# Side-chain swaps in a minibinder against YncA

The starting design is a 92-residue minibinder that lays its β-strands across a largely helical surface of the target, the L-amino acid N-acyltransferase YncA from Bacillales. All structures and outcomes here are computed rather than measured, so real binding may differ.

Target sequence: MIIEKATLQDAESILAIQKEAYIREAITYNNYEIAPLTETLEEMKDDFKQKTVLKAILNEKVVGSVKGYVEKGTCYVERLMVDPASQGQGIGKKLMLDLETYFPDCERFELYTGGKSTYNIRFYEKLGYTIFKTEMIRENIDFVFMEKQNSQNN

Starting design: EDFLEFLDDDFRERLYEDEDDDDDDEEFFYLRYTTKKGYVFSAFLIGDNALFFASKKGQILALVKLKAKNLEEFLRFFREFYEEFEEKYFRR

Co-folded model of the target and the binder:
Amino acid sequence: MIIEKATLQDAESILAIQKEAYIREAITYNNYEIAPLTETLEEMKDDFKQKTVLKAILNEKVVGSVKGYVEKGTCYVERLMVDPASQGQGIGKKLMLDLETYFPDCERFELYTGGKSTYNIRFYEKLGYTIFKTEMIRENIDFVFMEKQNSQNN
Amino acid sequence: EDFLEFLDDDFRERLYEDEDDDDDDEEFFYLRYTTKKGYVFSAFLIGDNALFFASKKGQILALVKLKAKNLEEFLRFFREFYEEFEEKYFRR
């Protein structure tokens, strides 16, 4: 398994995986209009302008992705995804750990996930993230925000 | 026919039960069938929640959610979803 920066040529593959990977979230919230499922190819390509996008490669196929960007000392981690057909192989963990190495100078890492997505929350907790706030977005939708201090000594 | 052969493979149901080593909080069944023309038919079962969708080049074209009591019912519903989509798209 290889993890490296993605390019615009990967955008279509990453978007296809995103639609498969975020169905679990949609089922959890009974909401099939969540941003990962409605994102367009053009929107996906825009991320490459401002964000570091990583891809995981297994058997010469893209099987996962994650992206991040830094603002005012915080690295915001977004859109961690693993192809459902390739789960159970530590791909999500490896993607997260490798992304963090791309940002050795930031003070902390921050992400959010759905408050009902207990498996996501536990996954991030095992990687050292802790919940620091919860925000109600709509009556039935809340986000849990999680953070991890950057312990890398640049 | 290729889809029907795909569904008859009992072996396939068990390939997608596992999560990452330390991340198997939720068990699910997942099937994905890609046609020669590039349509992707995907099926998820989590608990009794079944979801089927058809897509092409990352664009969702049809999506149906149902309750399925067991794997047999889930597979039957997935077959019905595929057949309805095929009839709609290949009917002249």

The binder's Phe44, Leu51, Phe53 and Leu63 cover a hydrophobic patch formed by the target's Ile23, Ile27, Tyr32 and Pro84. Beside it, binder Tyr30 and Ser42 hydrogen-bond to target Glu20. Salt bridges join binder Arg32 to target Asp83, binder Glu19 to target Arg24, and binder Asp25 to target Arg122.

Each candidate makes one or more swaps in the binder and is compared with the baseline, the best design up to that point.

## 1. p.Gly58Ala

With p.Gly58Ala, computed binding goes up. The glycine, in a binder loop, only grazes target Leu15, Ala16 and Lys19. Alanine settles against Leu15 and Ala16, and binder Ile60 gains contact with target Lys19. The added methyl group probably fills a small gap and may also steady the loop. Ala58 enters the baseline.

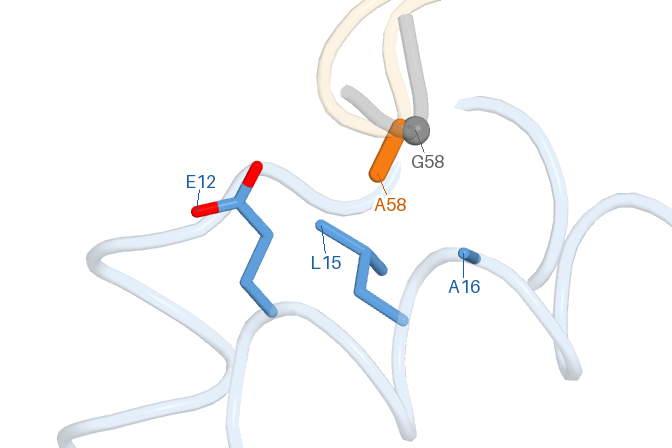
The p.Gly58Ala swap beside target Glu12, Leu15 and Ala16, with the old residue in gray, the new side chain in orange and target residues in blue. Here and below, any dashes link polar atoms that lie close in one sampled model; some don't hold up in repeat predictions, and the text doesn't count them.

## 2. p.Phe44Leu

The candidate carrying p.Phe44Leu is predicted to bind more weakly. Phe44, on the binder's second strand, rests against target Ile23 and Pro84, whereas the leucine version cannot be placed reliably on the target. Leucine is still hydrophobic, but its shorter, forked side chain may fail to span these residues. The baseline keeps Phe44.

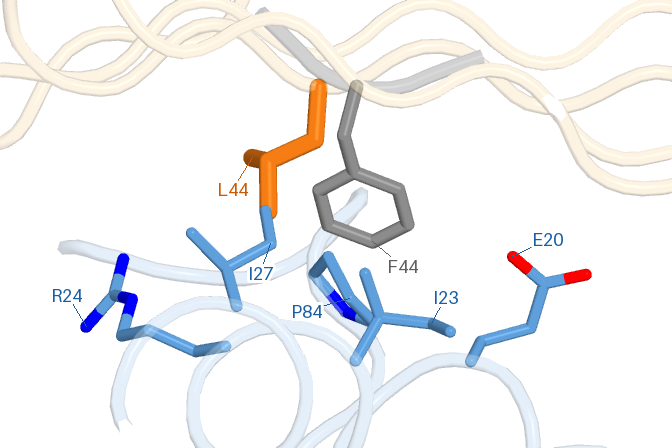
The p.Phe44Leu swap among target Glu20, Ile23, Arg24, Ile27 and Pro84.

## 3. p.Ala58Arg

Computed binding goes down sharply with p.Ala58Arg. Alanine fits against target Leu15 and Ala16, and with arginine there the arrangement of the complex becomes uncertain. A long, charged side chain probably has no room where the loop meets the target helix. Ala58 stays.

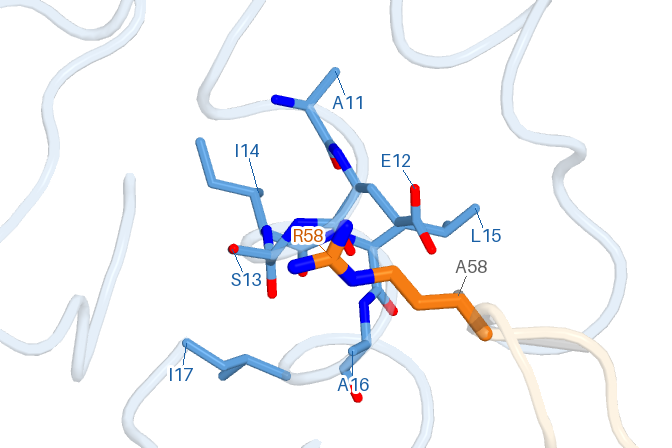
The p.Ala58Arg candidate laid onto the earlier design's pose, with target residues Ala11 through Ile17.

## 4. p.Ser42Asn

After p.Ser42Asn, the design is predicted to bind far more weakly. Ser42, on the binder's second strand, offers its hydroxyl to target Glu20, and the asparagine candidate finds no convincing position on the target. An amide can also donate hydrogen bonds, so its greater bulk and different geometry are the likely problem. The swap is dropped.

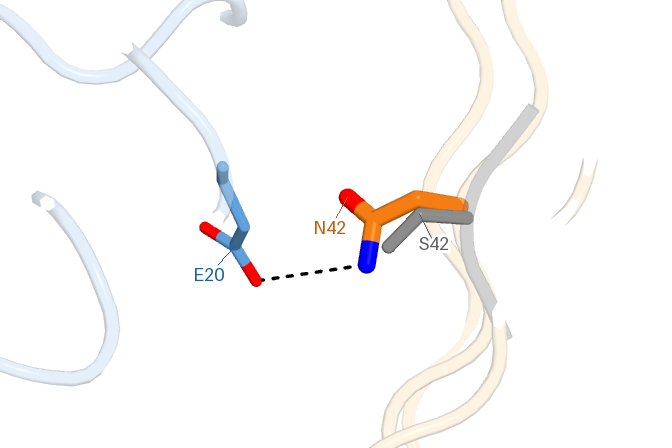
The p.Ser42Asn swap next to target Glu20.

## 5. p.Arg32His

The swap p.Arg32His sends computed binding down. Arg32 reaches from the binder's first strand to form a salt bridge with target Asp83, while histidine leaves the binding geometry unresolved. Being shorter and mostly uncharged at neutral pH, histidine is probably a poor partner for that carboxylate. Arg32 remains.

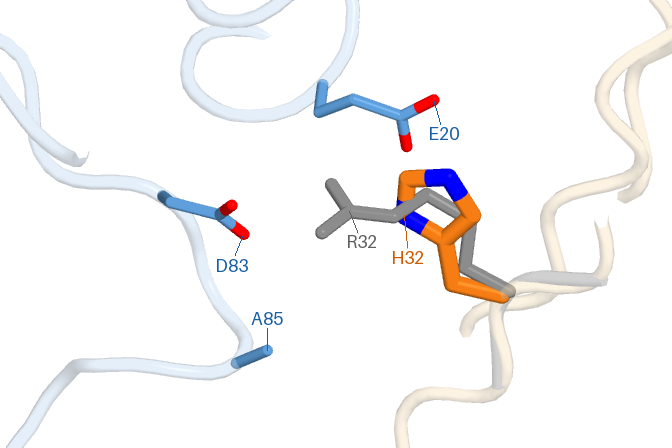
The p.Arg32His swap with target Glu20, Asp83 and Ala85.

## 6. p.Ala58Thr

With p.Ala58Thr, the binder is predicted to bind more weakly. Alanine's fit against target Leu15 and Ala16 gives way to a complex too uncertain to read. Threonine costs less than arginine did, which is consistent with a space that takes a methyl group but is already crowded by a β-branched side chain. The baseline is unchanged.

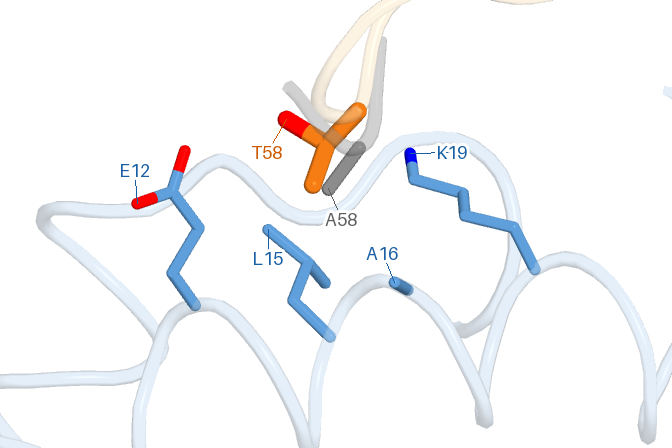
The p.Ala58Thr swap near target Glu12, Leu15, Ala16 and Lys19.

## 7. p.Phe53Met

Computed binding goes up with p.Phe53Met. On the binder's third strand, methionine lies against target Glu20 and Ile23, just as phenylalanine did. Nearby, binder Phe44 trades its contact with target Pro84 for one with Glu20. The contacts do not clearly explain the gain, though a flexible chain may follow this surface better than a rigid ring. Met53 is carried forward.

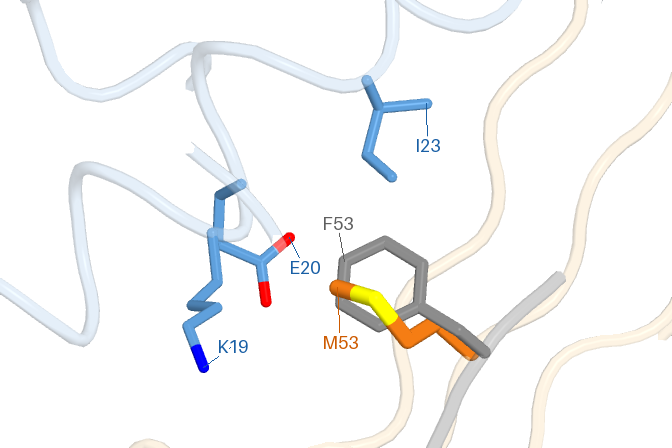
The p.Phe53Met swap with target Lys19, Glu20 and Ile23.

## 8. p.Phe44Met

The p.Phe44Met candidate is predicted to bind more tightly. In the baseline, binder Phe44 touches target Glu20 and Ile23. Methionine leaves Glu20, keeps Ile23 and extends to Arg24, Ile27 and Pro84. Elsewhere, binder Glu26 gains a backbone hydrogen bond with target Arg24, binder Met53 meets target Lys19, and binder Ile60 meets target Leu37.

Since leucine lowered computed binding here, albeit in an earlier baseline, hydrophobicity alone seems insufficient. Methionine's length and unbranched shape probably let it reach across the patch. Met44 joins the baseline.

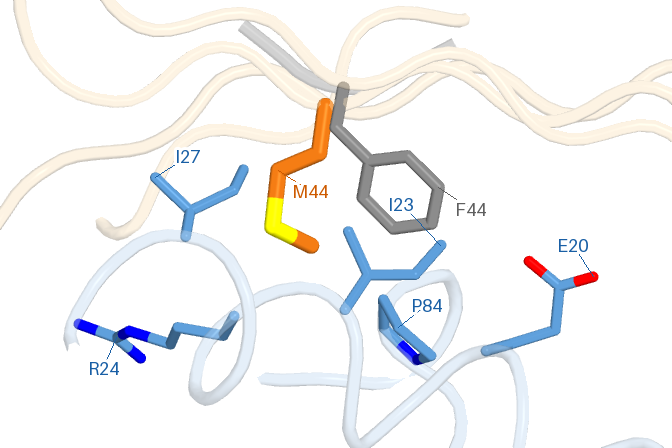
The p.Phe44Met swap among target Glu20, Ile23, Arg24, Ile27 and Pro84.

## 9. p.Glu26Arg, p.Met53Ala and p.Ala58Pro

When p.Glu26Arg, p.Met53Ala and p.Ala58Pro are combined, computed binding goes down steeply. No dependable complex emerges, so only the old contacts offer clues. The binder's loop residue Glu26 has a backbone hydrogen bond with target Arg24, and arginine would bring like charges together. Alanine at 53 removes most of a side chain that covers target Lys19, Glu20 and Ile23. Proline could distort the loop where binder Ala58 touches target Leu15 and Ala16 and makes a backbone hydrogen bond with Lys19. The loss cannot be assigned to any single swap, and none is kept.

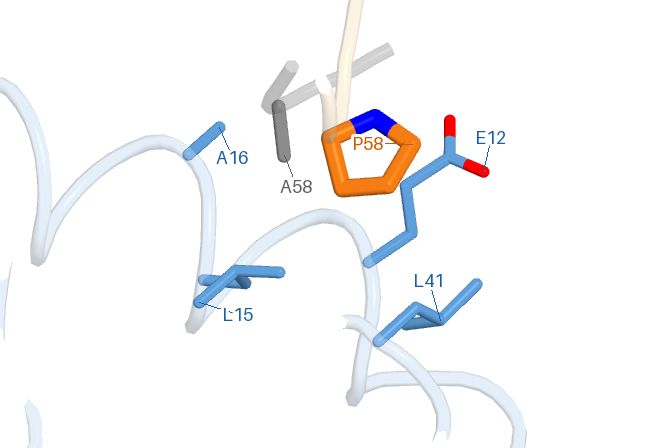
The p.Ala58Pro swap, with the candidate laid onto the earlier design's pose, near target Glu12, Leu15, Ala16 and Leu41.

## 10. p.Ser55Thr

The swap p.Ser55Thr leaves computed binding about level. On the binder's third strand, serine and threonine both merely brush target Glu20, so the extra methyl group appears to add little. Binder Asn49 loses contact with target Ile27 at no evident cost. The baseline keeps Ser55.

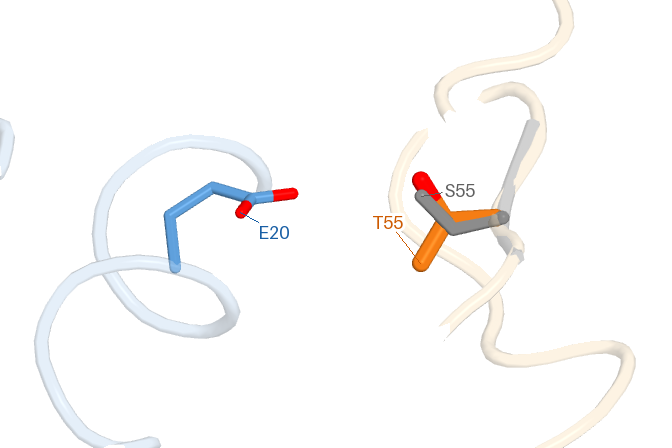
The p.Ser55Thr swap near target Glu20.

## 11. p.Tyr16Leu, p.Ile46Leu and p.Lys65Pro

Together, p.Tyr16Leu, p.Ile46Leu and p.Lys65Pro give a candidate that is predicted to bind more tightly. In the binder's second helix, Tyr16 leans on target Ala85, while leucine makes no lasting contact. On the second strand, Ile46 touches target Arg24 and Ile27, and leucine retains only Ile27. On the fourth strand, Pro65 preserves lysine's contact with target Tyr32 but gives up its hydrogen bond to target Asn30. Binder Phe28 newly reaches target Gln87.

The swapped residues shed contacts, so these do not account for the gain, and no single swap can be credited. All three pass into the baseline.

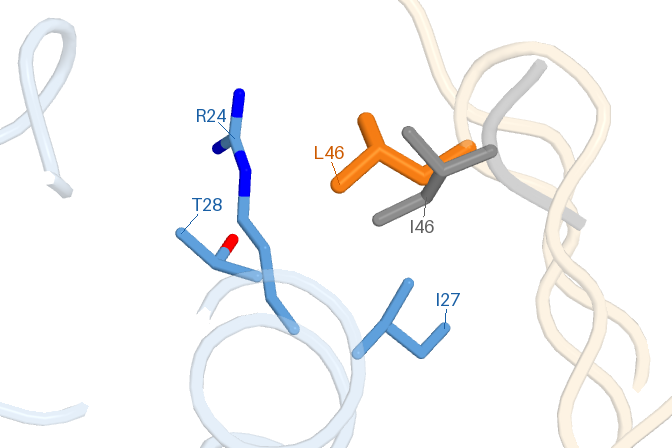
The p.Ile46Leu swap with target Arg24, Ile27 and Thr28.

## 12. p.Val64Lys

Computed binding is essentially unchanged by p.Val64Lys. Neither residue at this fourth-strand position holds a contact with the target, probably because the side chain points away from it. Binder Asp25 regains a salt bridge with target Arg122, while binder Leu63 slips off target Tyr32. Val64 stays.

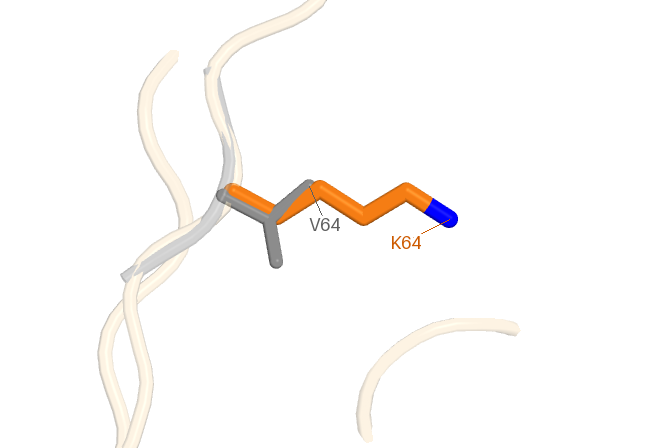
The p.Val64Lys swap, with no target residue close enough to be drawn.

## 13. p.Phe77Lys

With p.Phe77Lys, the design is predicted to bind about as well as the baseline. Position 77, in the binder's third helix, stays clear of the target with either side chain, which may be why so large a chemical change matters so little. Binder Asn49 loses its contact with target Ile27. The swap is not adopted.

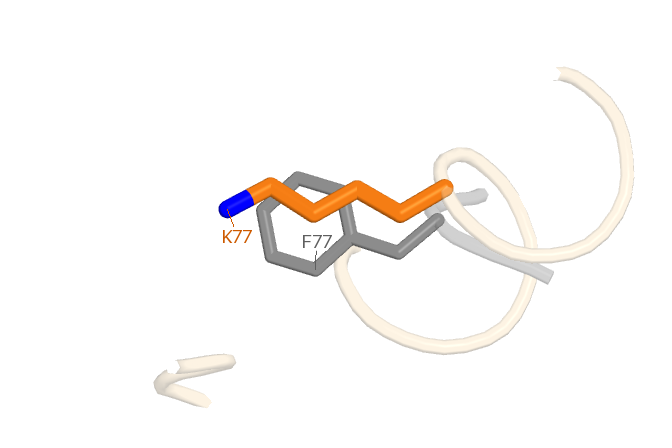
The p.Phe77Lys swap, with no target residue within drawing range.

## 14. p.Phe28Tyr

For p.Phe28Tyr, computed binding holds roughly steady. The binder's loop residue Phe28 sits against target Arg24, Pro84 and Gln87. Tyrosine keeps Arg24 and Pro84 and hydrogen-bonds to the Pro84 backbone, but loses Gln87. Binder Asp24 also forms a salt bridge with target Arg122. The new polar bonds may do little more than replace bonds to water. Phe28 is retained.

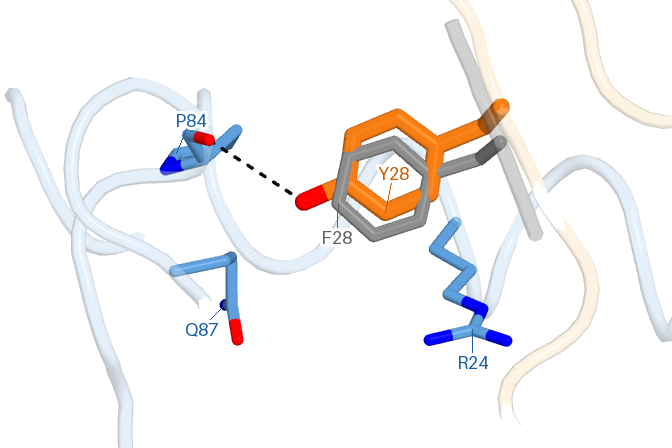
The p.Phe28Tyr swap with target Arg24, Pro84 and Gln87.

## 15. p.Tyr30Phe

The p.Tyr30Phe candidate shows about the same computed binding as the baseline. Removing the hydroxyl from this first-strand residue ends its hydrogen bond to target Glu20, but the ring still covers Glu20, Pro84 and Ala85. Target Glu20 gains a salt bridge with binder Arg32 and added contact with binder Ser42, which may compensate. Tyr30 stays.

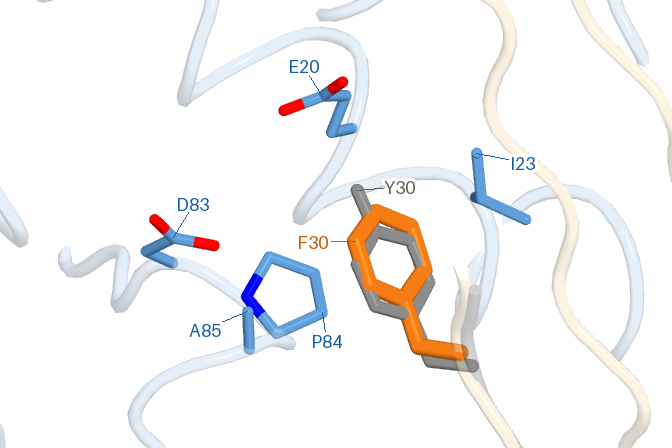
The p.Tyr30Phe swap among target Glu20, Ile23, Asp83, Pro84 and Ala85.

## The resulting design

The best design overall is candidate 11, which carries p.Tyr16Leu, p.Phe44Met, p.Ile46Leu, p.Phe53Met, p.Gly58Ala and p.Lys65Pro. It is predicted to bind far more tightly than the starting design, and its interface is modelled with confidence.

Final design: EDFLEFLDDDFRERLLEDEDDDDDDEEFFYLRYTTKKGYVFSAMLLGDNALFMASKKAQILALVPLKAKNLEEFLRFFREFYEEFEEKYFRR

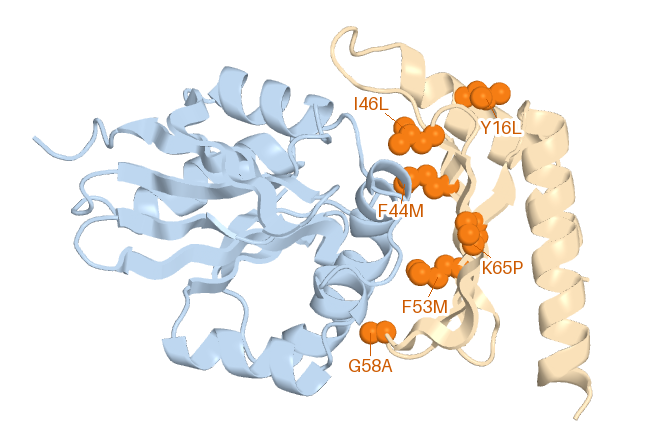
The whole final complex, with the target in pale blue, the binder in pale orange and side chains that differ from the start as orange spheres.

## What YncA wants from a binder

The predictions favor a hydrophobic sheet face over target Ile23, Ile27 and Tyr32, with flexible methionines at binder positions 44 and 53, accompanied by Leu46, Leu51, Leu63 and Pro65. Against target Leu15 and Ala16, they favor alanine at binder position 58 over both glycine and larger residues.

On the polar side, they favor a small hydroxyl at binder position 42 for target Glu20, and arginine at 32 for target Asp83. Phenylalanine and tyrosine serve about equally at binder positions 28 and 30, and the swaps tried at 55, 64 and 77 make little difference.

The binder changes to avoid, judging by computed binding, are bulk or branching at 58, asparagine at 42, histidine at 32 and leucine at 44.